The target was a glycoprotein hormone subunit beta domain-containing protein from Pancrustacea.

Target sequence: MIDELMSVSRRHWSALCFTLVAAAWLGAEALSLQESTLASTLECHRRVYAYKVTKTDSAGRICWDVINVMSCWGRCDSNEISDWRFPYKRSFHPVCLHDSRAVSSVTLQNCEEGVEPGTERYEYLEALSCRCMICKSSEASCEGLRYRGQRSGPFLGGGR

Starting nanobody, numbered sequentially along the chain: QVQLVESGGGLVQPGGSLRLSCAASGIIGDIEFMGWYRQAPGKQRELVARSFSDGSIYYADSVKGRFTISRDNDKSTVYLQMNSLKPEDTAVYYCNIRVYNSRTLSFTYSWGQGTQVTVSS

The two are predicted to dock like this:
Amino acid sequence: MIDELMSVSRRHWSALCFTLVAAAWLGAEALSLQESTLASTLECHRRVYAYKVTKTDSAGRICWDVINVMSCWGRCDSNEISDWRFPYKRSFHPVCLHDSRAVSSVTLQNCEEGVEPGTERYEYLEALSCRCMICKSSEASCEGLRYRGQRSGPFLGGGR
Amino acid sequence: QVQLVESGGGLVQPGGSLRLSCAASGIIGDIEFMGWYRQAPGKQRELVARSFSDGSIYYADSVKGRFTISRDNDKSTVYLQMNSLKPEDTAVYYCNIRVYNSRTLSFTYSWGQGTQVTVSS
């Protein structure tokens, strides 16, 4: 009786060890997914954005695609706190910015017949990390680009 | 499905003029360009002119100064005014369109049936 219990225990211990390791592995992955699911999608984070690319060769022929590019999206805590000293407030207005970037490349999947070789290759920068930071006009355009003449001019009329 | 209807082709004497038109229907999304290709017998299809929605225009070197592309944005129609026609302009002229649907992230790239232009020497 005791030897049968110890024998079953040994087989149970071996199977239990494998199942416990598997369960711990699955539990760790489940916790990781649950943490990812609970993380706010509103806070500044890396987010894939699809955008269209068109490349033109010297003869006006094109290659094009929609590519998925890791970008930055989200909200940052902002405040403006009263102060007794001029200008009677302290302001802190960070925005979600690319913190570090990497070069990536793709082959565009759609090309017209006879495009110059190499037109299908497209290189771009992707976000490796995103962070809430004060936008510095010395490093980037902080107000966004405005194309006031684009609707009425021959320049950019629609997002190429 | 996008459909393109060309018209205005025909037979003309050298030095004459023709105006091609192409009306697009069934568009879902934004037109990114409309343009014209041509194919002479036994030759490769070549780009003749292209009008982009941003207002930029491209012409083949062989037609610059003789051909003018224009658009009627309200009618989704593109025109090709062909002046000073030469026998080497004899070809089937095809209308071409690219449409982008930002909701489905998809392109439509379509051709018309073509219209014959013959410049008799």
């Amino acid at each position: 009786m005791i030897d049968e219990l110890m024998s079953v225990s040994r087989r149970h211990w071996s199977a239990l060890c494998f199942t416990l390791v598997a369960a711990a592995w699955l539990g760790a992955e489940a916790l990781s997914l649950q943490e990812s699911t609970l993380a706010s999608t509103l806070e500044c984070h890396r987010r894939v954005y699809a955008y269209k690319v068109t490349k033109t060769d010297s003869a006006g022929r094109i290659c094009w695609d929609v590519i998925n590019v890791m970008s930055c999206w989200g909200r940052c805590d902002s405040n403006e706190i009263s102060d007794w000293r001029f200008p009677y407030k302290r302001s802190f207005h960070p925005v979600c910015l690319h913190d570090s970037r990497a070069v990536s490349s793709v082959t565009l999947q759609n090309c017209e017949e006879g495009v110059e070789p190499g037109t299908e290759r497209y290189e771009y920068l992707e976000a490796l990390s995103c962070r809430c930071m004060i936008c510095k006009s010395s490093e980037a355009s902080c107000e966004g680009l405005r194309y006031r003449g684009q609707r009425s001019g021959p320049f950019l009329g629609g997002g190429r | 499905q996008v459909q393109l209807v060309e018209s205005g082709g025909g037979l003309v004497q050298p030095g004459g003029s023709l105006r091609l038109s192409c009306a697009a229907s069934g568009i879902i999304g934004d037109i990114e360009f409309m343009g014209w290709y041509r194919q002479a017998p036994g030759k490769q299809r070549e780009l003749v002119a292209r009008s982009f929605s941003d207002g930029s225009i491209y012409y083949a070197d062989s037609v610059k100064g003789r051909f003018t592309i224009s658009r009627d944005n309200d009618k989704s129609t593109v025109y090709l005014q062909m002046n000073s026609l030469k026998p080497e302009d004899t070809a089937v002229y095809y209308c071409n369109i690219r449409v982008y649907n930002s909701r489905t992230l998809s392109f439509t790239y379509s051709w018309g049936q073509g219209t014959q232009v013959t410049v008799s020497s």

All structures and binding effects here are model predictions, and experiments might show otherwise.

## Candidate 1: Y58N, Y100K

Binder Tyr58 in CDR2 had no stable contact, while Tyr100 in CDR3 lay against target Lys52 and Val66. Applied to the starting binder, the pair was predicted to be highly detrimental to binding. No reliable pose emerged. A lysine beside target Lys52 may have been repelled, though Y58N could also have contributed.

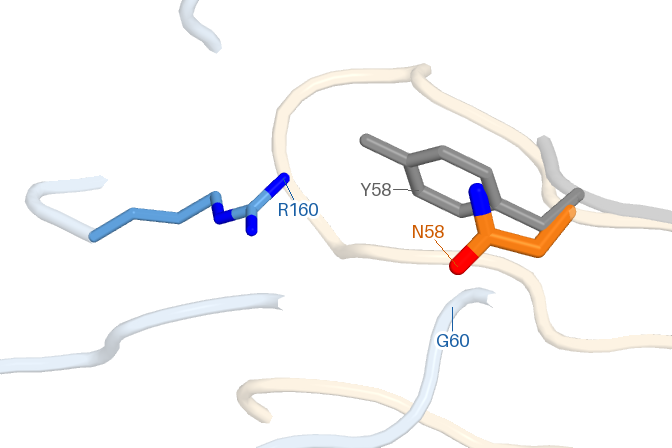
Y58N overlaid on the earlier pose near target Gly60 and Arg160, with the old side chain gray, the new one orange and target residues blue. The close-ups each come from a single predicted structure, whose polar contacts are dashed; a bond that most other predictions lack is treated as absent in the text.

## Candidate 2: R50G

Binder Arg50 in CDR2 formed a salt bridge with target Glu112. Following R50G, predicted binding was greatly reduced, and the binder could not be placed with confidence. Glycine has neither the charge nor the reach of arginine, so the salt bridge was probably an anchor.

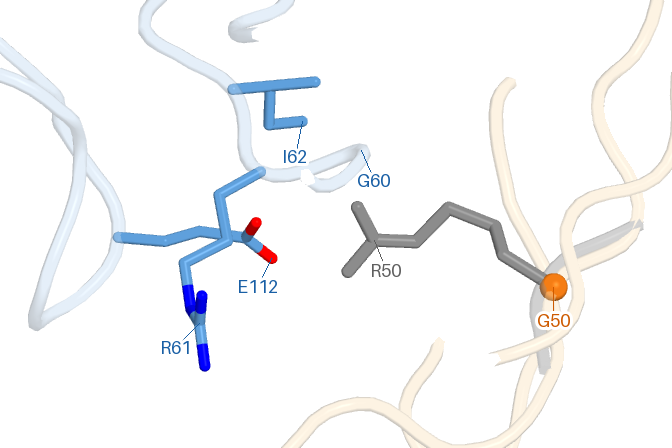
R50G overlaid on the earlier pose, with target Gly60, Arg61, Ile62 and Glu112.

## Candidate 3: F33L, Y100F

Binder Phe33 in CDR1 rested on target Ile62, and Tyr100 on target Lys52 and Val66. For this variant, the modelled interface bound better. The pose shifted, with Leu33 only grazing Ile62 and Phe100 keeping both partners. The tyrosine hydroxyl thus seemed dispensable, but the contacts did not explain the gain or assign it to either change. Both were carried forward.

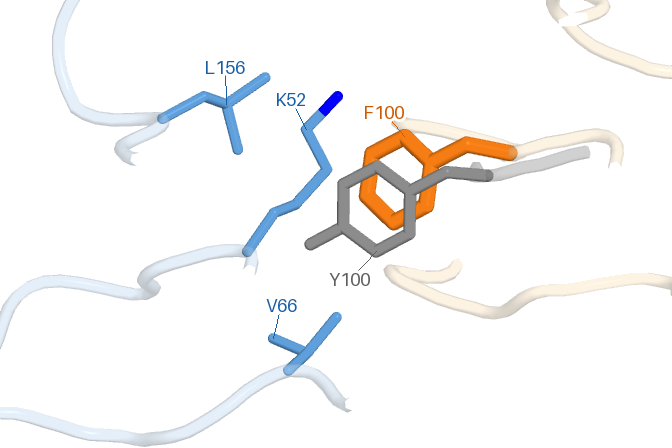
Y100F with target Lys52, Val66 and Leu156.

## Candidate 4: N96Y

Binder Asn96, at the base of CDR3, lightly touched target Glu112. In the presence of N96Y, predicted binding appeared diminished. Tyr96 found no lasting partner and the pose moved. Binder Glu32 and Phe52 gained contacts with target Thr54 and Thr56, respectively, but binder Tyr37, Leu47 and Tyr58 lost their links to target Glu112, Gly60 and Ala59. The ring was probably too bulky here.

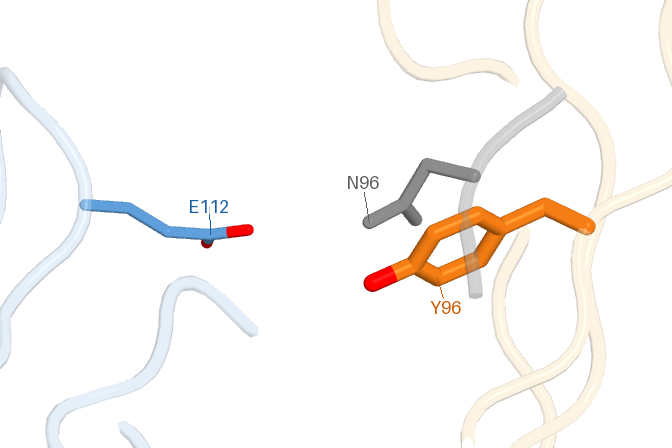
N96Y with target Glu112.

## Candidate 5: D54N, F107L

Binder Asp54 in CDR2 brushed target Arg160, while Phe107 in CDR3 covered target Lys52, Trp64, Asp65 and Val66. Judged against the best design so far, the pair conferred much weaker predicted binding. The pose became uncertain. Losing a broad ring from that patch was a plausible cause, though not an isolated one.

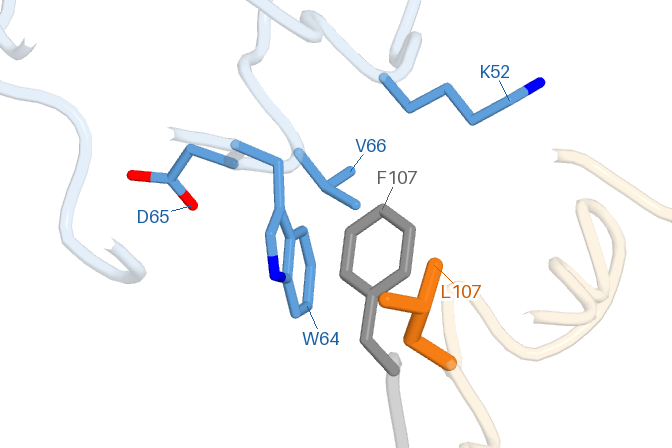
F107L with target Lys52, Trp64, Asp65 and Val66.

## Candidate 6: S56G

Binder Ser56 in CDR2 hydrogen-bonded to target Arg160. Applied to this binder, S56G was predicted to be roughly neutral and was not kept. Gly56 hardly reached Arg160, but binder Asp54 formed a salt bridge with it, perhaps compensating.

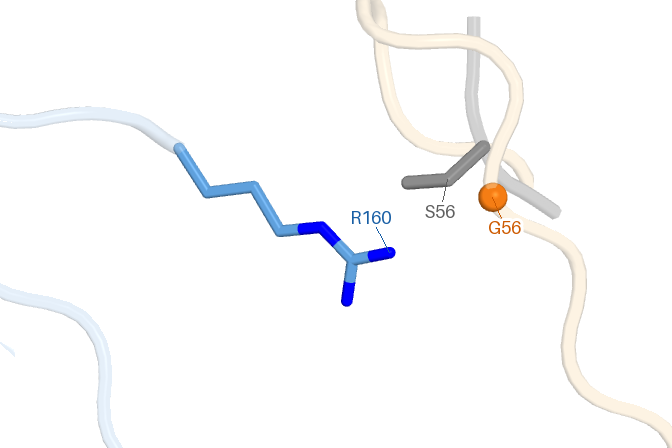
S56G with target Arg160.

## Candidate 7: N96T, F107I

Binder Asn96 skimmed target Glu112, and Phe107 spanned target Lys52, Trp64, Asp65 and Val66. Following these changes, predicted binding was reduced. Thr96 had no stable contact, and Ile107 retained only Trp64. The pose shifted, adding some packing elsewhere but losing the same binder Tyr37, Leu47 and Tyr58 contacts as with N96Y. Either the altered position 96 or isoleucine's narrower coverage could have been responsible.

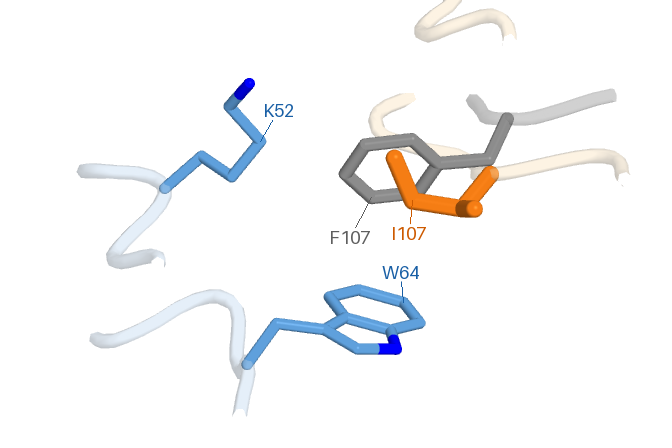
F107I with target Lys52 and Trp64, the old binder overlaid on the new pose.

## Candidate 8: T108S, Y109L

In the binder's CDR3, Thr108 had no regular partner, while Tyr109 leaned on target Trp64 and Glu112 and hydrogen-bonded to the latter. For this variant, the modelled interface bound worse. The pose moved, and neither new residue held a contact. Leucine lacks both ring and hydroxyl, making Y109L the likelier cause.

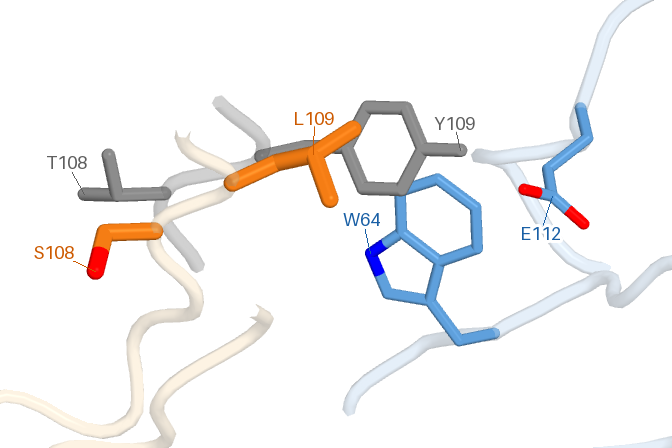
Y109L and T108S with target Trp64 and Glu112.

## Candidate 9: L33T, Y58N

Binder Leu33 grazed target Ile62. Binder Tyr58 by now lay against target Ala59 and Gly60, hydrogen-bonding to the Ala59 backbone. In the presence of both changes, predicted binding appeared sharply diminished, with no dependable pose. Asparagine was probably too short to replace tyrosine, and threonine offered less nonpolar surface than leucine.

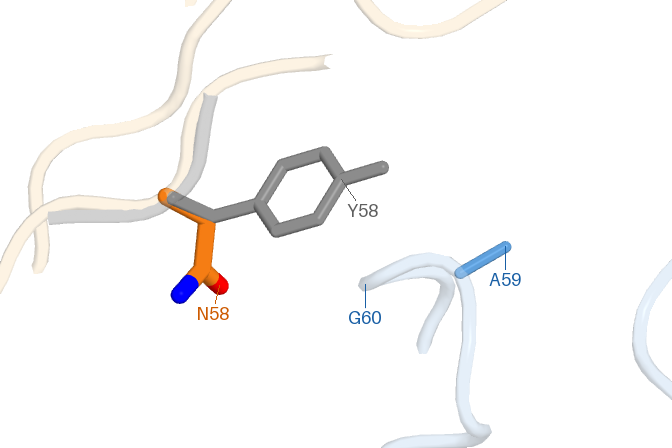
Y58N overlaid on the earlier pose, with target Ala59 and Gly60.

## Candidate 10: S53T, F107N

Binder Ser53 in CDR2 made no consistent contact, whereas Phe107 covered target Lys52 and the strand from Trp64 to Val66. Judged against the best design so far, the pair conferred far poorer predicted binding. No convincing complex was obtained. A small polar amide probably suited this largely nonpolar patch badly, although S53T was not tested alone.

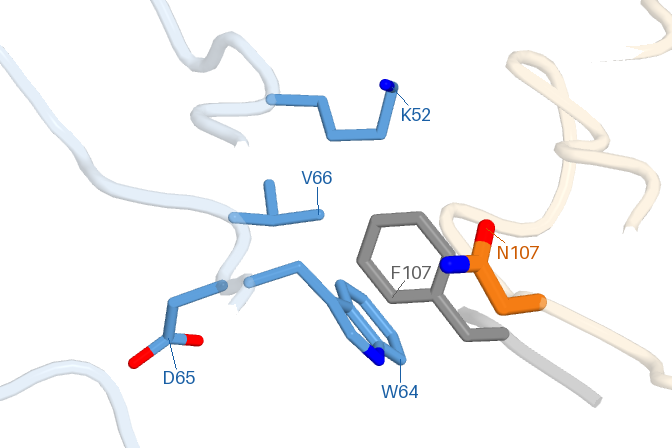
F107N with target Lys52, Trp64, Asp65 and Val66.

## Candidate 11: L33H, Y58P

Binder Leu33 sat at the edge of target Ile62, and Tyr58 engaged target Ala59 and Gly60. Applied together, the changes were predicted to be severely detrimental to binding. The binder's placement was unresolved. Proline could not supply tyrosine's hydrogen bond and may have distorted the backbone, while histidine brought polarity next to Ile62.

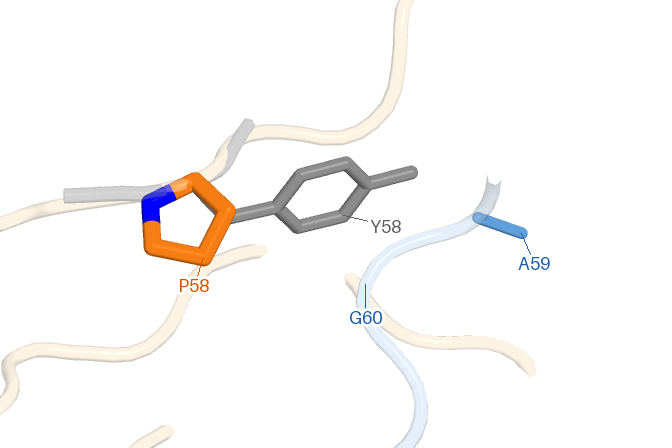
Y58P overlaid on the earlier pose, with target Ala59 and Gly60.

## Candidate 12: R50L, Y109P

Binder Arg50 formed a salt bridge with target Glu112 and a hydrogen bond with the target's Gly60 backbone. Binder Tyr109 contacted target Trp64 and Glu112. Following these changes, predicted binding fell steeply, and no trustworthy pose remained. Removing two polar partners of Glu112 at once was the likely reason.

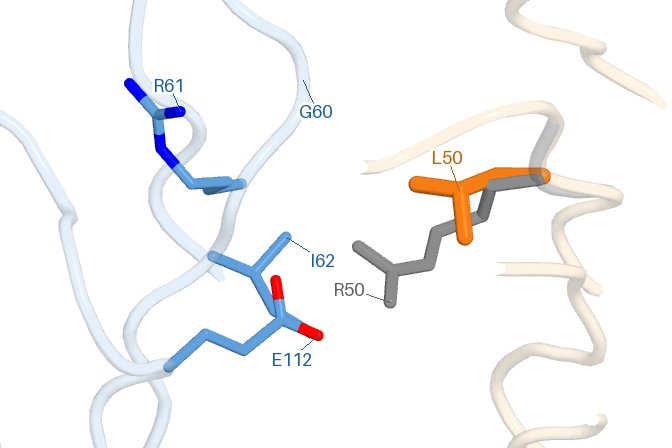
R50L overlaid on the earlier pose, with target Gly60, Arg61, Ile62 and Glu112.

## Candidate 13: R98L

Binder Arg98 in CDR3 hydrogen-bonded to target Thr54 and rested against target Trp64. For the R98L variant, the modelled interface bound better. Leu98 gave up the hydrogen bond but kept Trp64. Binder Leu33 settled onto target Ile62, Phe107 reached target Thr54, and Asn96 hydrogen-bonded to target Glu112. A compact nonpolar side chain apparently let its neighbors fit more closely. R98L joined the best design so far.

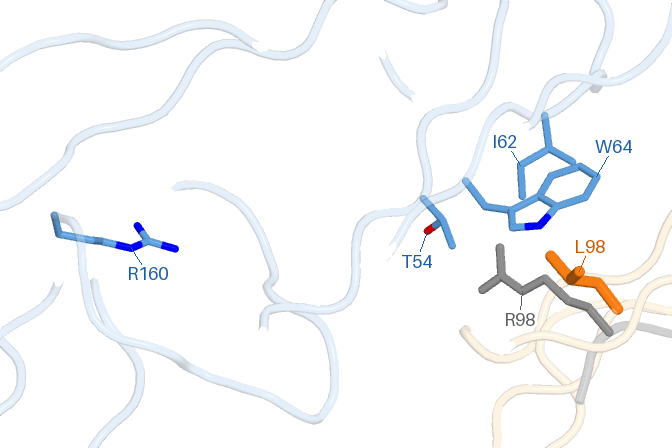
R98L with target Thr54, Ile62, Trp64 and Arg160.

## Candidate 14: F100T, F107L

Binder Phe100 touched target Lys52 and Val66, and Phe107 touched both, plus target Thr54, Trp64 and Asp65. In the presence of the two changes, predicted binding appeared greatly diminished. Thr100 hydrogen-bonded to Lys52 but lost Val66, while Leu107 lost only Thr54. The pose shifted, making a few new contacts but breaking binder Glu32's salt bridge to Lys52 and binder Asn96's bond to target Glu112. The two rings may have held this region in register.

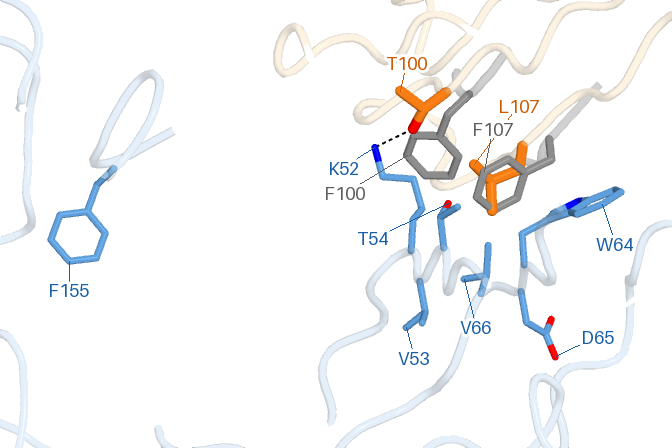
F107L and F100T with target Lys52, Thr54, Trp64, Asp65 and Val66.

## Candidate 15: D54N

Binder Asp54 now lay against target Arg151. Judged against the best design so far, D54N conferred essentially no change in predicted binding and was not adopted. Asn54 faintly touched target Arg148, Gly149 and Gln150, and binder Asn96 lost its bond to target Glu112. The charge seemed unnecessary, pointing toward F107L as the problem in candidate 5, although the background differed.

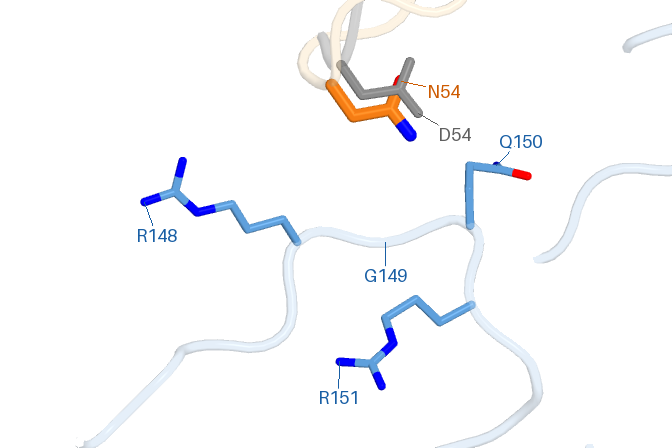
D54N with target Arg148, Gly149, Gln150 and Arg151.

## Candidate 16: R50F, F107L

Binder Arg50 linked target Glu112 and the Gly60 backbone, while Phe107 covered the patch around target Trp64. Applied to this binder, the pair was predicted to be strongly detrimental. No pose could be assigned reliably. Phenylalanine could make neither of arginine's polar bonds, and the smaller Leu107 may have added to the loss.

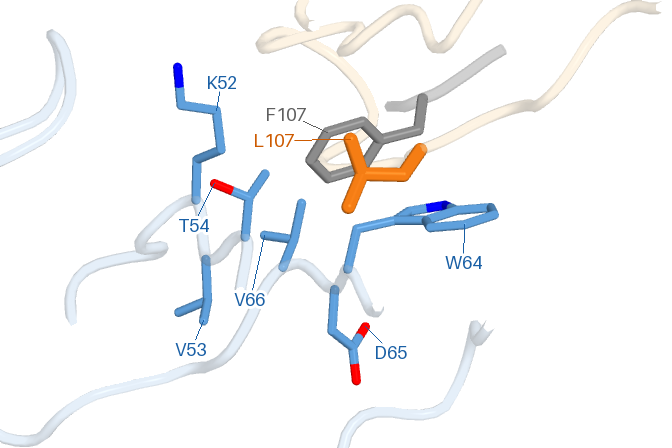
F107L overlaid on the earlier pose, with target Lys52, Thr54, Trp64, Asp65 and Val66.

## Candidate 17: E32F

Binder Glu32 in CDR1 lay alongside target Lys52 and formed a salt bridge with it. Following E32F, predicted binding was reduced. Phe32 contacted target Thr54 instead, which apparently did not make up for the lost charge pair.

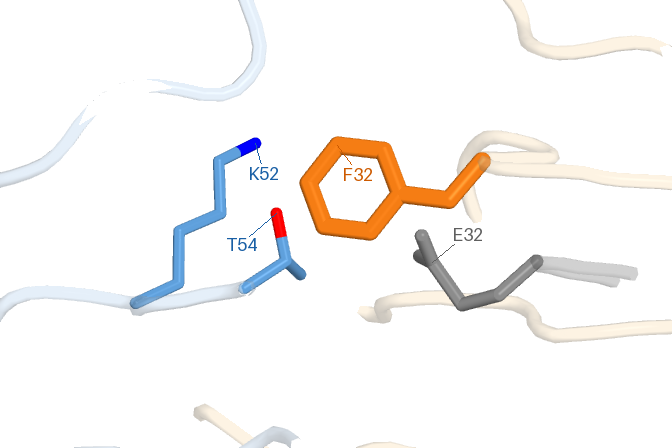
E32F with target Lys52 and Thr54.

## Candidate 18: L98Y, Y109M

Binder Leu98 and Tyr109 both touched target Trp64, and Tyr109 also hydrogen-bonded to target Glu112. For this variant, the modelled interface bound worse. Tyr98 reached target Ile62, Trp64 and Glu112, hydrogen-bonding to the last, but Met109 held no contact. Despite some new packing elsewhere, binder Phe107 lost target Asp65 and Val66, and binder Asn96 lost its bond to Glu112. Crowding at 98, the missing tyrosine at 109, or both could explain this.

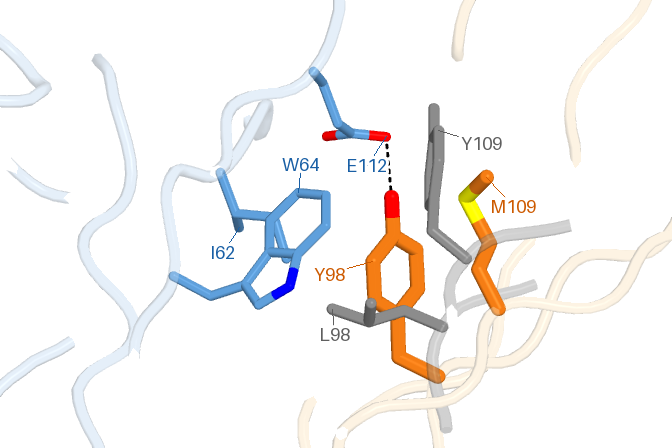
L98Y and Y109M with target Ile62, Trp64 and Glu112.

## The resulting design

Candidate 13, carrying F33L, R98L and Y100F, was the best overall. It was predicted to bind far better than the start, with moderate confidence in its interface.

Final sequence: QVQLVESGGGLVQPGGSLRLSCAASGIIGDIELMGWYRQAPGKQRELVARSFSDGSIYYADSVKGRFTISRDNDKSTVYLQMNSLKPEDTAVYYCNILVFNSRTLSFTYSWGQGTQVTVSS

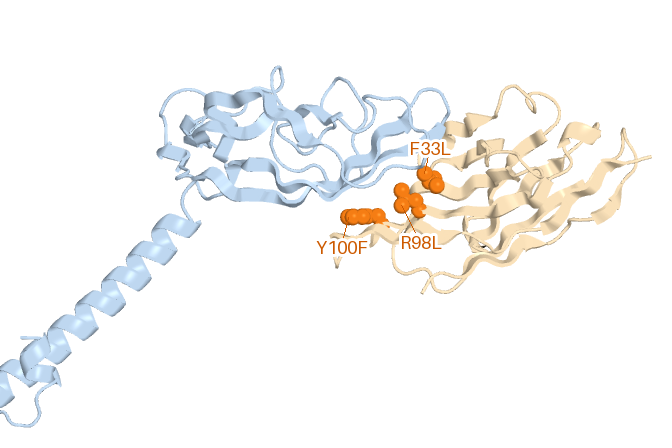
The final complex, with the target pale blue, the binder pale orange and side chains differing from the start as orange spheres.

## What the predictions favored

The predictions favored polar partners around target Glu112: a salt bridge from binder Arg50 and hydrogen bonds from Tyr37, Asn96 and Tyr109. Target Lys52 was better served by an acid at binder position 32 than by a ring.

The target strand surface bearing Ile62, Trp64 and Val66 suited nonpolar side chains, with leucine at binder positions 33 and 98 and phenylalanine at 100 and 107. Binder Tyr58, with Leu47 and Phe52, covered the target's Ala59–Gly60 loop. Binder positions 54 and 56 each tolerated the one change tested alone.

The clearest things to avoid were removing binder Arg50 or Glu32 and putting a bulky ring at 96. Every candidate that gave up the aromatic ring at binder position 58, 100, 107 or 109 also had weaker predicted binding, though that evidence came only from paired changes.